# Reading a nanobody interface with isochorismatase

The target is isochorismatase, with the sequence: MALTLEQLRADVADILGEDPEEIPVDENLVDYGLDSVRLMSLAAAWRRDHGIEVAFADLAEKPALEAWAPLLGVTG

The starting nanobody is: QLQLVESGGGLVQAGGSMRLSCAASRNDGIVHMGWHRQAPGKQRELVAKIRDDEPRYADSVKGRFTISRDNTKNTVYLQMNSLKVEDTAVYYCAALLKENYTTYWGQGTQVTVSS

Predicted starting complex, target first:
């Protein structure tokens, strides 16, 4: 139920069609192909699979893993 | 302690060419290296990155810019052709470290394209 940083990176890599190793924690994911459709899909999957409630606008404001981690309750 | 040193910036006329270089203090533990740019009043944006010998480019520079690495993988180059005034920016070298998946940045080099 809690999302780990490793799982967060894997989820993002999967939606982008990228190797998880290439996903930085501190860069803007729009540069890596993130768009609003993909972001909505991630938010829906996290709600469905982890029970995570997060506003789309909060994720879109600063689309980087380091900014998302506290919003998603990621620990370690 | 990774250090990145850019060189090669300056003034060039529109339609011209310029080559940027970035030397890394080490080559182990780097996932990819690349170039970002920041024009006045704009957010920094990815220009090109290279992992091993596989480059990727922003749409705005495809066909005009070429990223490459030397044999030692310590140095990455950005060959910029058919330059436009819109390419004017500070260009930053970047390297993604495998250890913590964080990005290290150079100090930047100014590229100015005059009409």
């Amino acid at each position: 139920m809690a999302l780990t940083l490793e799982q967060l990176r894997a989820d993002v890599a999967d939606i982008l069609g990228e190797d998880p190793e290439e996903i930085p924690v501190d860069e803007n994911l729009v540069d890596y192909g993130l768009d609003s459709v993909r972001l909505m899909s991630l938010a829906a999957a996290w709600r469905r699979d982890h029970g995570i409630e997060v506003a789309f606008a909060d994720l879109a404001e600063k689309p980087a893993l380091e900014a998302w981690a506290p919003l998603l309750g990621v620990t370690g | 302690q990774l250090q990145l040193v850019e060189s090669g910036g300056g003034l060039v006329q529109a339609g011209g060419s310029m080559r940027l270089s970035c030397a890394a203090s080490r080559n182990d533990g780097i996932v990819h290296m690349g170039w970002h740019r920041q024009a006045p009043g704009k957010q920094r944006e990815l220009v090109a990155k290279i992992r091993d010998d596989e480059p990727r480019y922003a749409d705005s520079v495809k066909g005009r810019f070429t990223i490459s690495r030397d044999n030692t993988k310590n140095t990455v180059y950005l060959q910029m052709n058919s330059l436009k005034v819109e390419d004017t920016a500070v260009y930053y070298c970047a390297a993604l470290l495998k250890e913590n998946y964080t990005t290290y940045w150079g100090q930047g080099t100014q590229v100015t394209v005059s009409s």

All structures and binding changes described here are computed predictions, not laboratory observations.

## R56K

With R56K applied, predicted binding to the target is enhanced. In the binder's CDR2 loop, lysine keeps the salt bridge that arginine makes with target Glu18. Elsewhere, binder His32 gains hydrogen bonds to target Glu22 and Tyr32, so the benefit may be indirect. This design becomes the current lead.

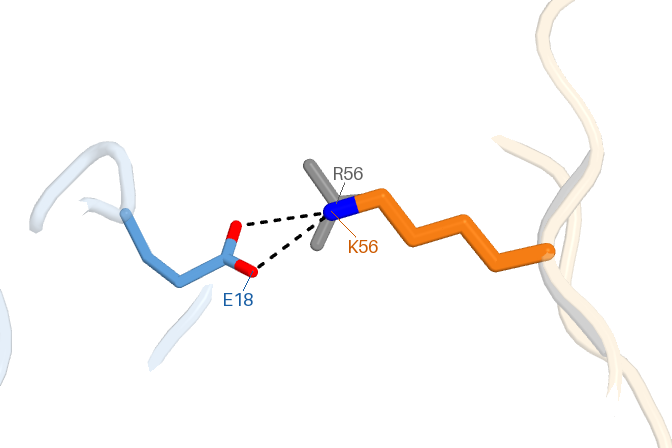
R56K beside target Glu18, with the old side chain gray, the new one orange and target residues blue. Throughout, dashed lines are the polar contacts of just the one model drawn; the discussion ignores those that don't recur across predictions.

## T103K

The thing to know about T103K is that it is predicted to weaken the interaction greatly. In CDR3, Thr103 hydrogen-bonds to target Asp26 and Glu27, including a backbone bond to Asp26. The lysine design cannot be placed reliably on the target. A positive charge looks attractive beside these acids, but a long side chain probably cannot reproduce threonine's close fit.

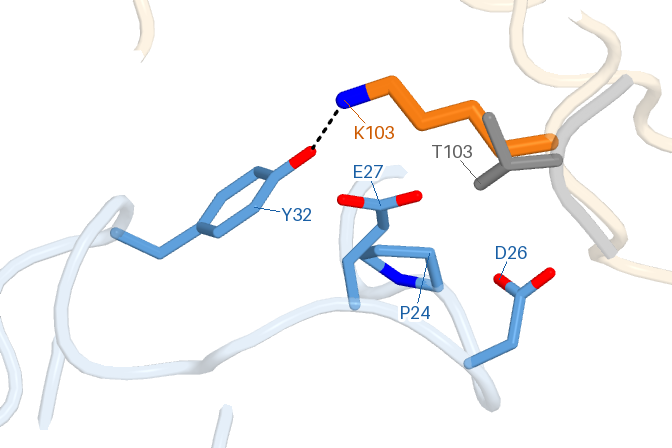
T103K near target Pro24, Asp26, Glu27 and Tyr32.

## Y101M

Adding Y101M to the current lead should make binding weaker, according to the prediction. Like tyrosine, methionine at this CDR3 position rests against target Arg9 and Glu21 and makes a backbone-to-backbone hydrogen bond with Val25. However, binder Val31 and Lys98 lose their packing against target Glu21, suggesting that tyrosine helps seat its neighbors.

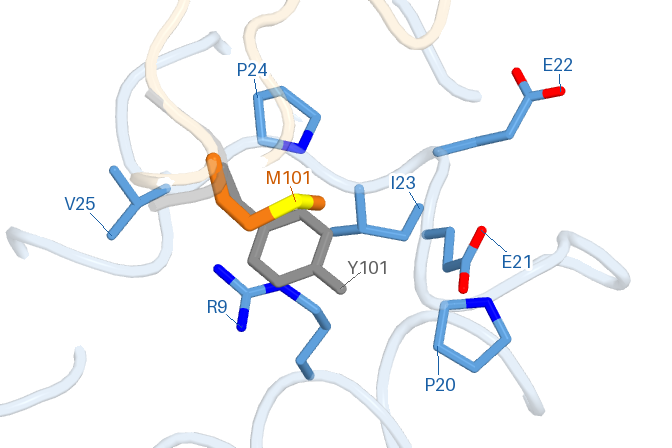
Y101M among target Arg9, Glu21 and Val25.

## H32Y

With H32Y applied, binding is expected to be reduced. His32, in CDR1, hydrogen-bonds to target Glu22 and Tyr32 and lies against the latter. Its replacement keeps only the hydrogen bond to target Tyr32, and binder Leu46 loses contact with target Asp31. The larger ring may nudge the surfaces out of alignment.

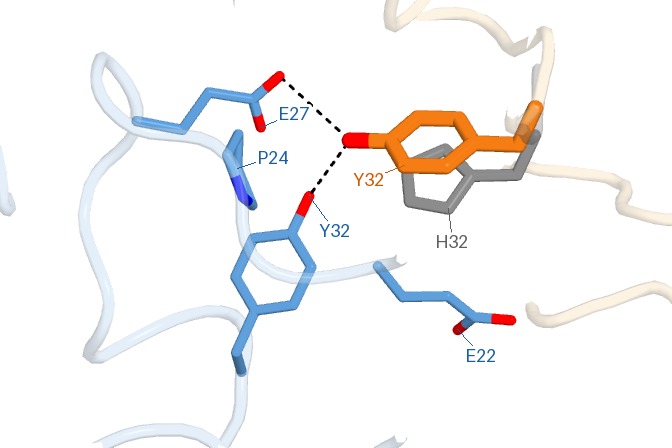
Binder H32Y facing target Glu22, Pro24, Glu27 and Tyr32.

## K98L

The thing to know about K98L is that it sharply weakens the modelled interaction. Lys98, in CDR3, lies along target Glu21 and forms a salt bridge with it. No dependable complex emerges with leucine, plausibly because it offers that acid no countercharge.

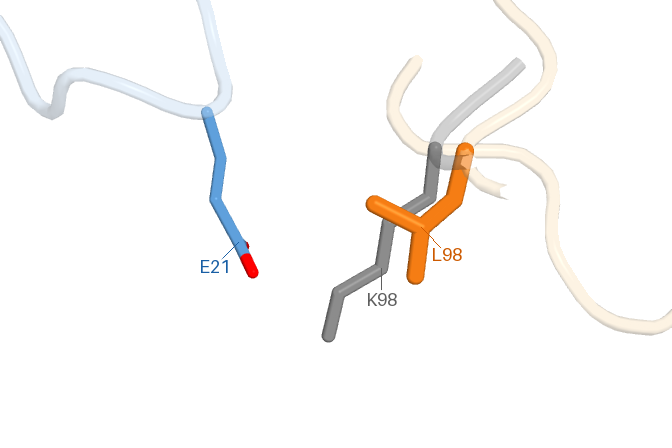
K98L beside target Glu21, with the variant laid onto the current lead's pose.

## K49N

Adding K49N is expected to make binding weaker. Lys49, in CDR2, pairs with target Glu22 and leans on target Tyr32, whereas asparagine makes no lasting contact, probably because it is short and neutral. Binder His32 also loses its hydrogen bonds to those two residues.

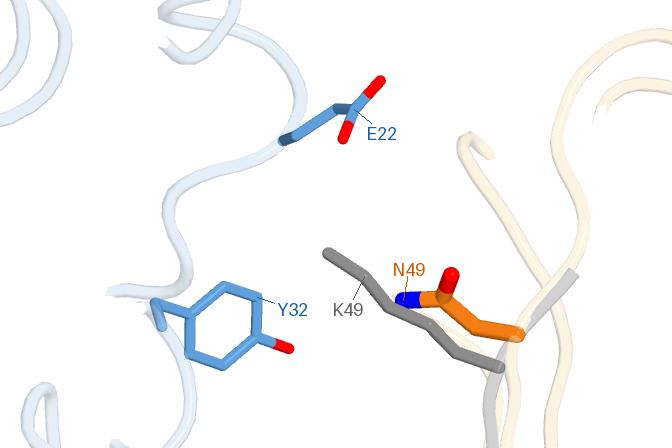
K49N near target Glu22 and Tyr32.

## L96D

With L96D applied, predicted binding is greatly reduced. Leu96, in CDR3, sits against target Glu22 and Pro24, and the aspartate design finds no convincing bound arrangement. It likely suffers twice, giving up nonpolar surface and bringing a negative charge to an acidic patch.

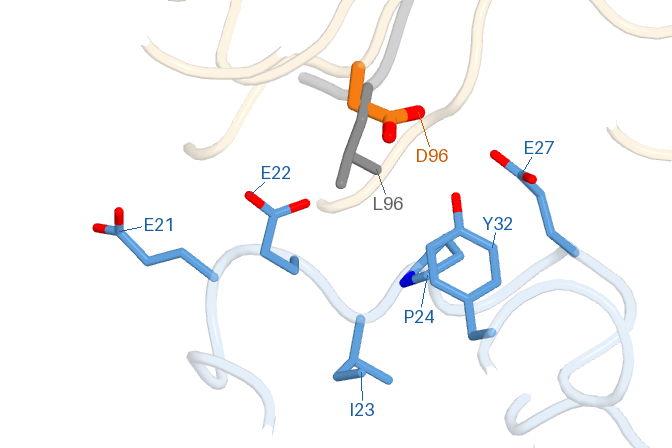
L96D near target Glu22, Pro24 and Glu27, with the variant laid onto the current lead's pose.

## G29D/H32R

The thing to know about G29D/H32R is that it leaves the predicted interaction about the same. In CDR1, position 29 has no stable target contact before or after. Arg32 keeps histidine's contacts with target Tyr32, forms salt bridges with target Glu22 and Glu27, and hydrogen-bonds to the Glu22 backbone. Meanwhile, binder Lys98 loses its packing against target Glu21. New salt bridges evidently do not guarantee a gain, although the effects of the two changes cannot be separated. Neither is kept.

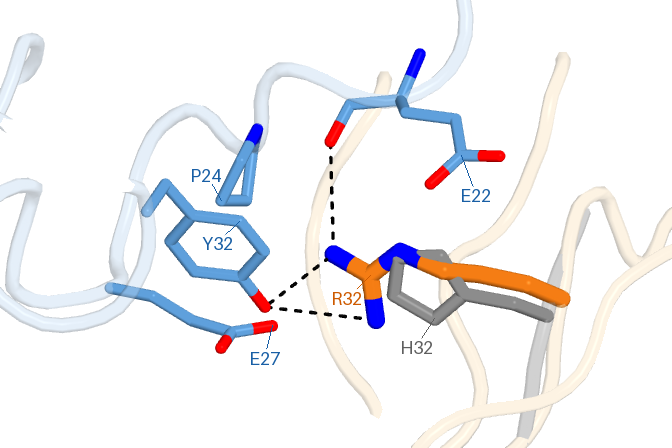
H32R among target Glu22, Pro24, Glu27 and Tyr32.

## Y101R

Adding Y101R is predicted to make binding weaker. Arginine preserves tyrosine's packing and the backbone bond to target Val25, but places a positive charge close to target Arg9, which probably repels it. Binder His32 also loses its hydrogen bond to target Glu22, though it now rests against that residue. Even on an acidic target, local charge deserves a look.

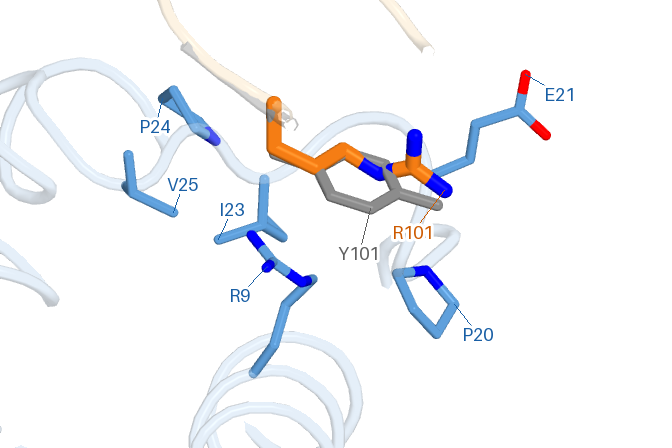
Y101R beside target Arg9, Glu21 and Val25.

## R51K/L96K

With R51K/L96K applied, computed binding falls steeply, and the complex has no trustworthy geometry. In the current lead, CDR2's Arg51 forms salt bridges with target Asp19, Glu21 and Glu22, while Leu96 supplies nonpolar packing. Lysine may span those acids less well than arginine's broad tip, or fit poorly against target Pro24. Either change, or both, could be responsible.

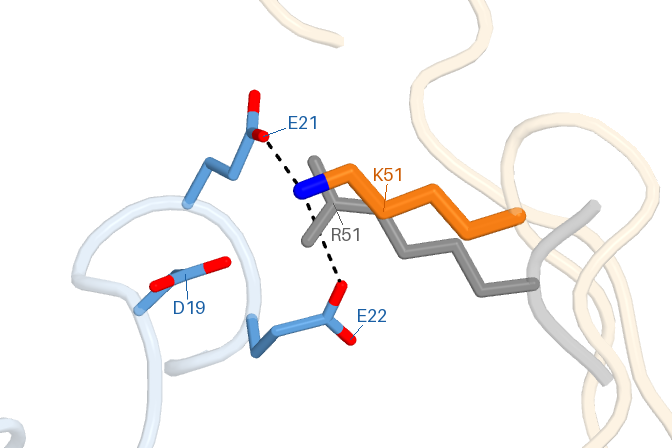
R51K facing target Asp19, Glu21 and Glu22.

## L96I

The thing to know about L96I is that it, too, is predicted to weaken the interaction greatly. Isoleucine matches leucine in size and nonpolar character but branches closer to the backbone. With no reliable complex, there are no new contacts to explain the loss. One inference is that the fit against target Glu22 and Pro24 depends on leucine's particular shape.

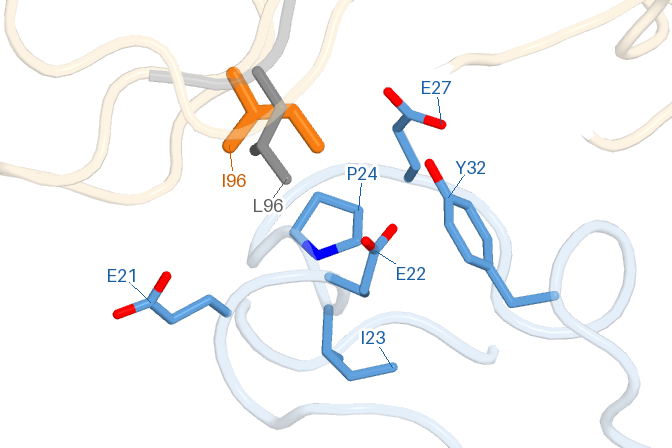
L96I near target Glu22, Ile23 and Pro24.

## T102R

Adding T102R should make binding tighter, by the prediction. Thr102, in CDR3, only grazes target Val25 and Asp26. Arginine settles against both and forms salt bridges with target Asp26 and Glu66. Its length and charge appear to put an underused position to work, and this design, which retains R56K, becomes the current lead.

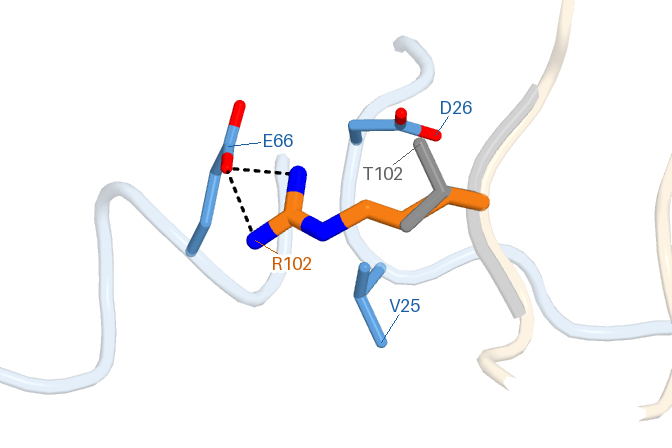
T102R with target Val25, Asp26 and Glu66.

## H32R/R102Y

With H32R/R102Y applied, binding is expected to be much reduced, and the binder's placement becomes uncertain. Tyrosine cannot make Arg102's salt bridges to target Asp26 and Glu66. That is the likelier cause, since H32R appears tolerated alongside G29D, but this pair isolates neither change.

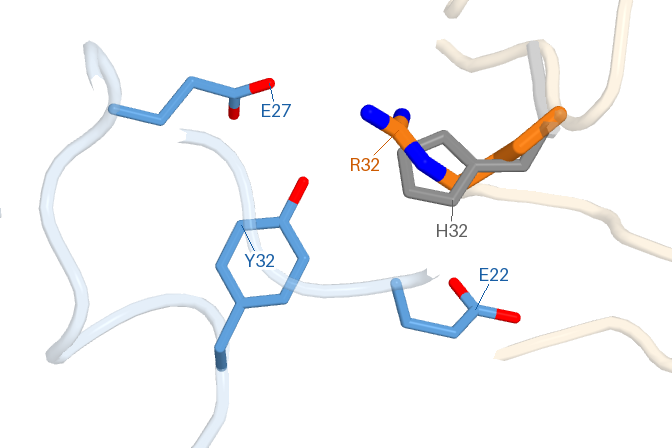
H32R near target Glu22, Glu27 and Tyr32, with the variant laid onto the current lead's pose.

## K49R/E54D

The thing to know about K49R/E54D is that it strengthens the predicted interaction. Arg49 keeps lysine's salt bridge to target Glu22, adds one to Glu18 and lies against target Tyr32. Position 54, also in CDR2, makes no persistent target contact as either acid. The contacts point toward arginine, but the gain belongs to the pair, and both changes enter the current lead.

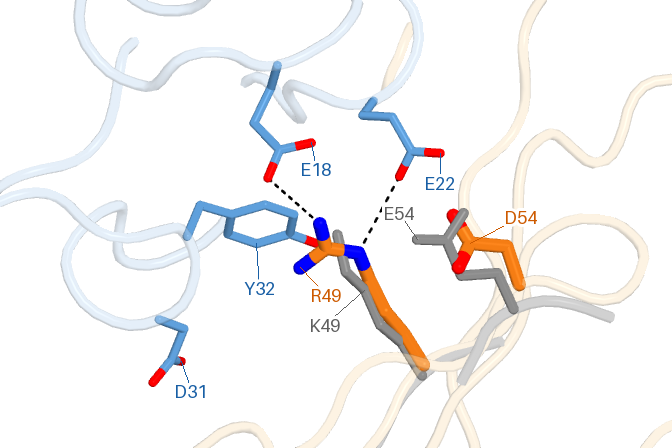
K49R/E54D with target Glu18, Glu22, Asp31 and Tyr32.

## R49Y

Adding R49Y is expected to make binding weaker. Tyrosine still rests on target Tyr32, but replaces the salt bridges to target Glu18 and Glu22 with a hydrogen bond to Glu22. Binder Lys56 picks up a salt bridge to that acid, and binder His32 trades its hydrogen bonds for one to the Glu22 backbone. These adjustments apparently cannot make up for the lost charge.

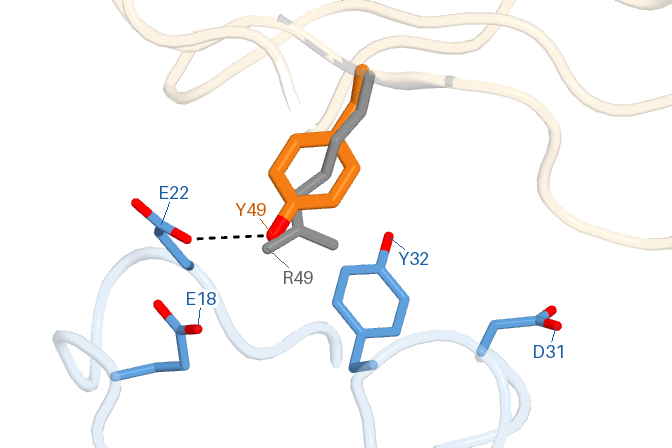
R49Y beside target Glu18, Glu22, Asp31 and Tyr32.

## R51L/Y101W

With R51L/Y101W applied, modelled binding is severely reduced. Leu51 touches target Glu22 but loses arginine's salt bridges to Asp19, Glu21 and Glu22. Binder Trp101 preserves tyrosine's contacts, while His32 again trades its hydrogen bonds for one to the target backbone. The missing salt bridges are the likeliest explanation, though the bulkier tryptophan may contribute.

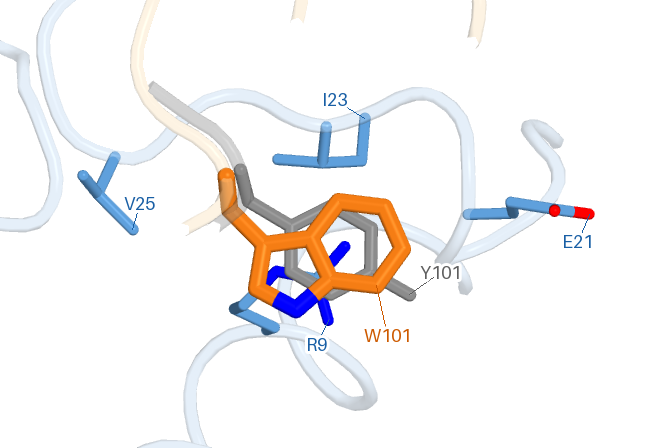
Y101W among target Arg9, Glu21, Ile23 and Val25.

## What this target wants from a binder

The best design overall carries K49R/E54D/R56K/T102R and is predicted to bind far better than the start, with a confidently modelled interface.

Its sequence is: QLQLVESGGGLVQAGGSMRLSCAASRNDGIVHMGWHRQAPGKQRELVARIRDDDPKYADSVKGRFTISRDNTKNTVYLQMNSLKVEDTAVYYCAALLKENYRTYWGQGTQVTVSS

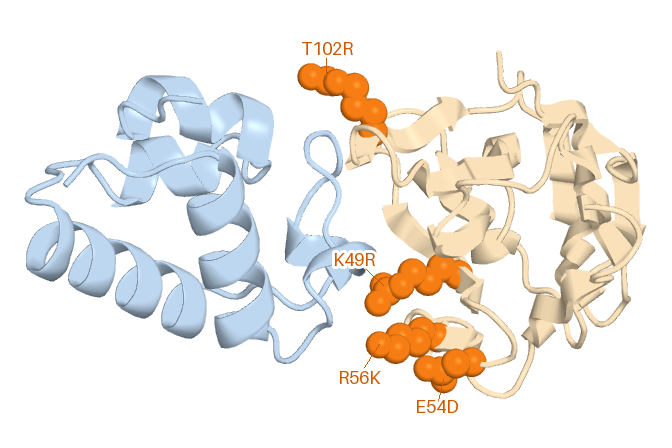
The final complex, with the target pale blue, the binder pale orange and the K49R/E54D/R56K/T102R side chains as orange spheres.

The predictions favor positive side chains placed where they can reach the target's acids. On the binder, Arg49, Arg51, Lys56 and Lys98 together cover target Glu18, Asp19, Glu21 and Glu22, while Arg102 engages target Asp26 and Glu66. Size seems to matter alongside charge, since lysine is preferred to arginine at position 56.

Between these charges, the predictions favor a close fit: Leu96 against target Glu22 and Pro24, small polar Thr103 bonded to target Asp26 and Glu27, and Tyr101 against target Arg9 and Glu21. His32 links target Glu22 and Tyr32, with arginine a possible alternative. The binder's framework residues His36 and Leu46 contact target Glu27 and Asp31 respectively, although no design tests them.

They disfavor removing the charge at binder positions 49 or 98, and probably at 51 and 102. They also argue against tyrosine at 32, methionine or arginine at 101, lysine at 103, and even a conservative replacement of Leu96. Added positive charge looks most useful where a loosely engaged position has a target acid within reach.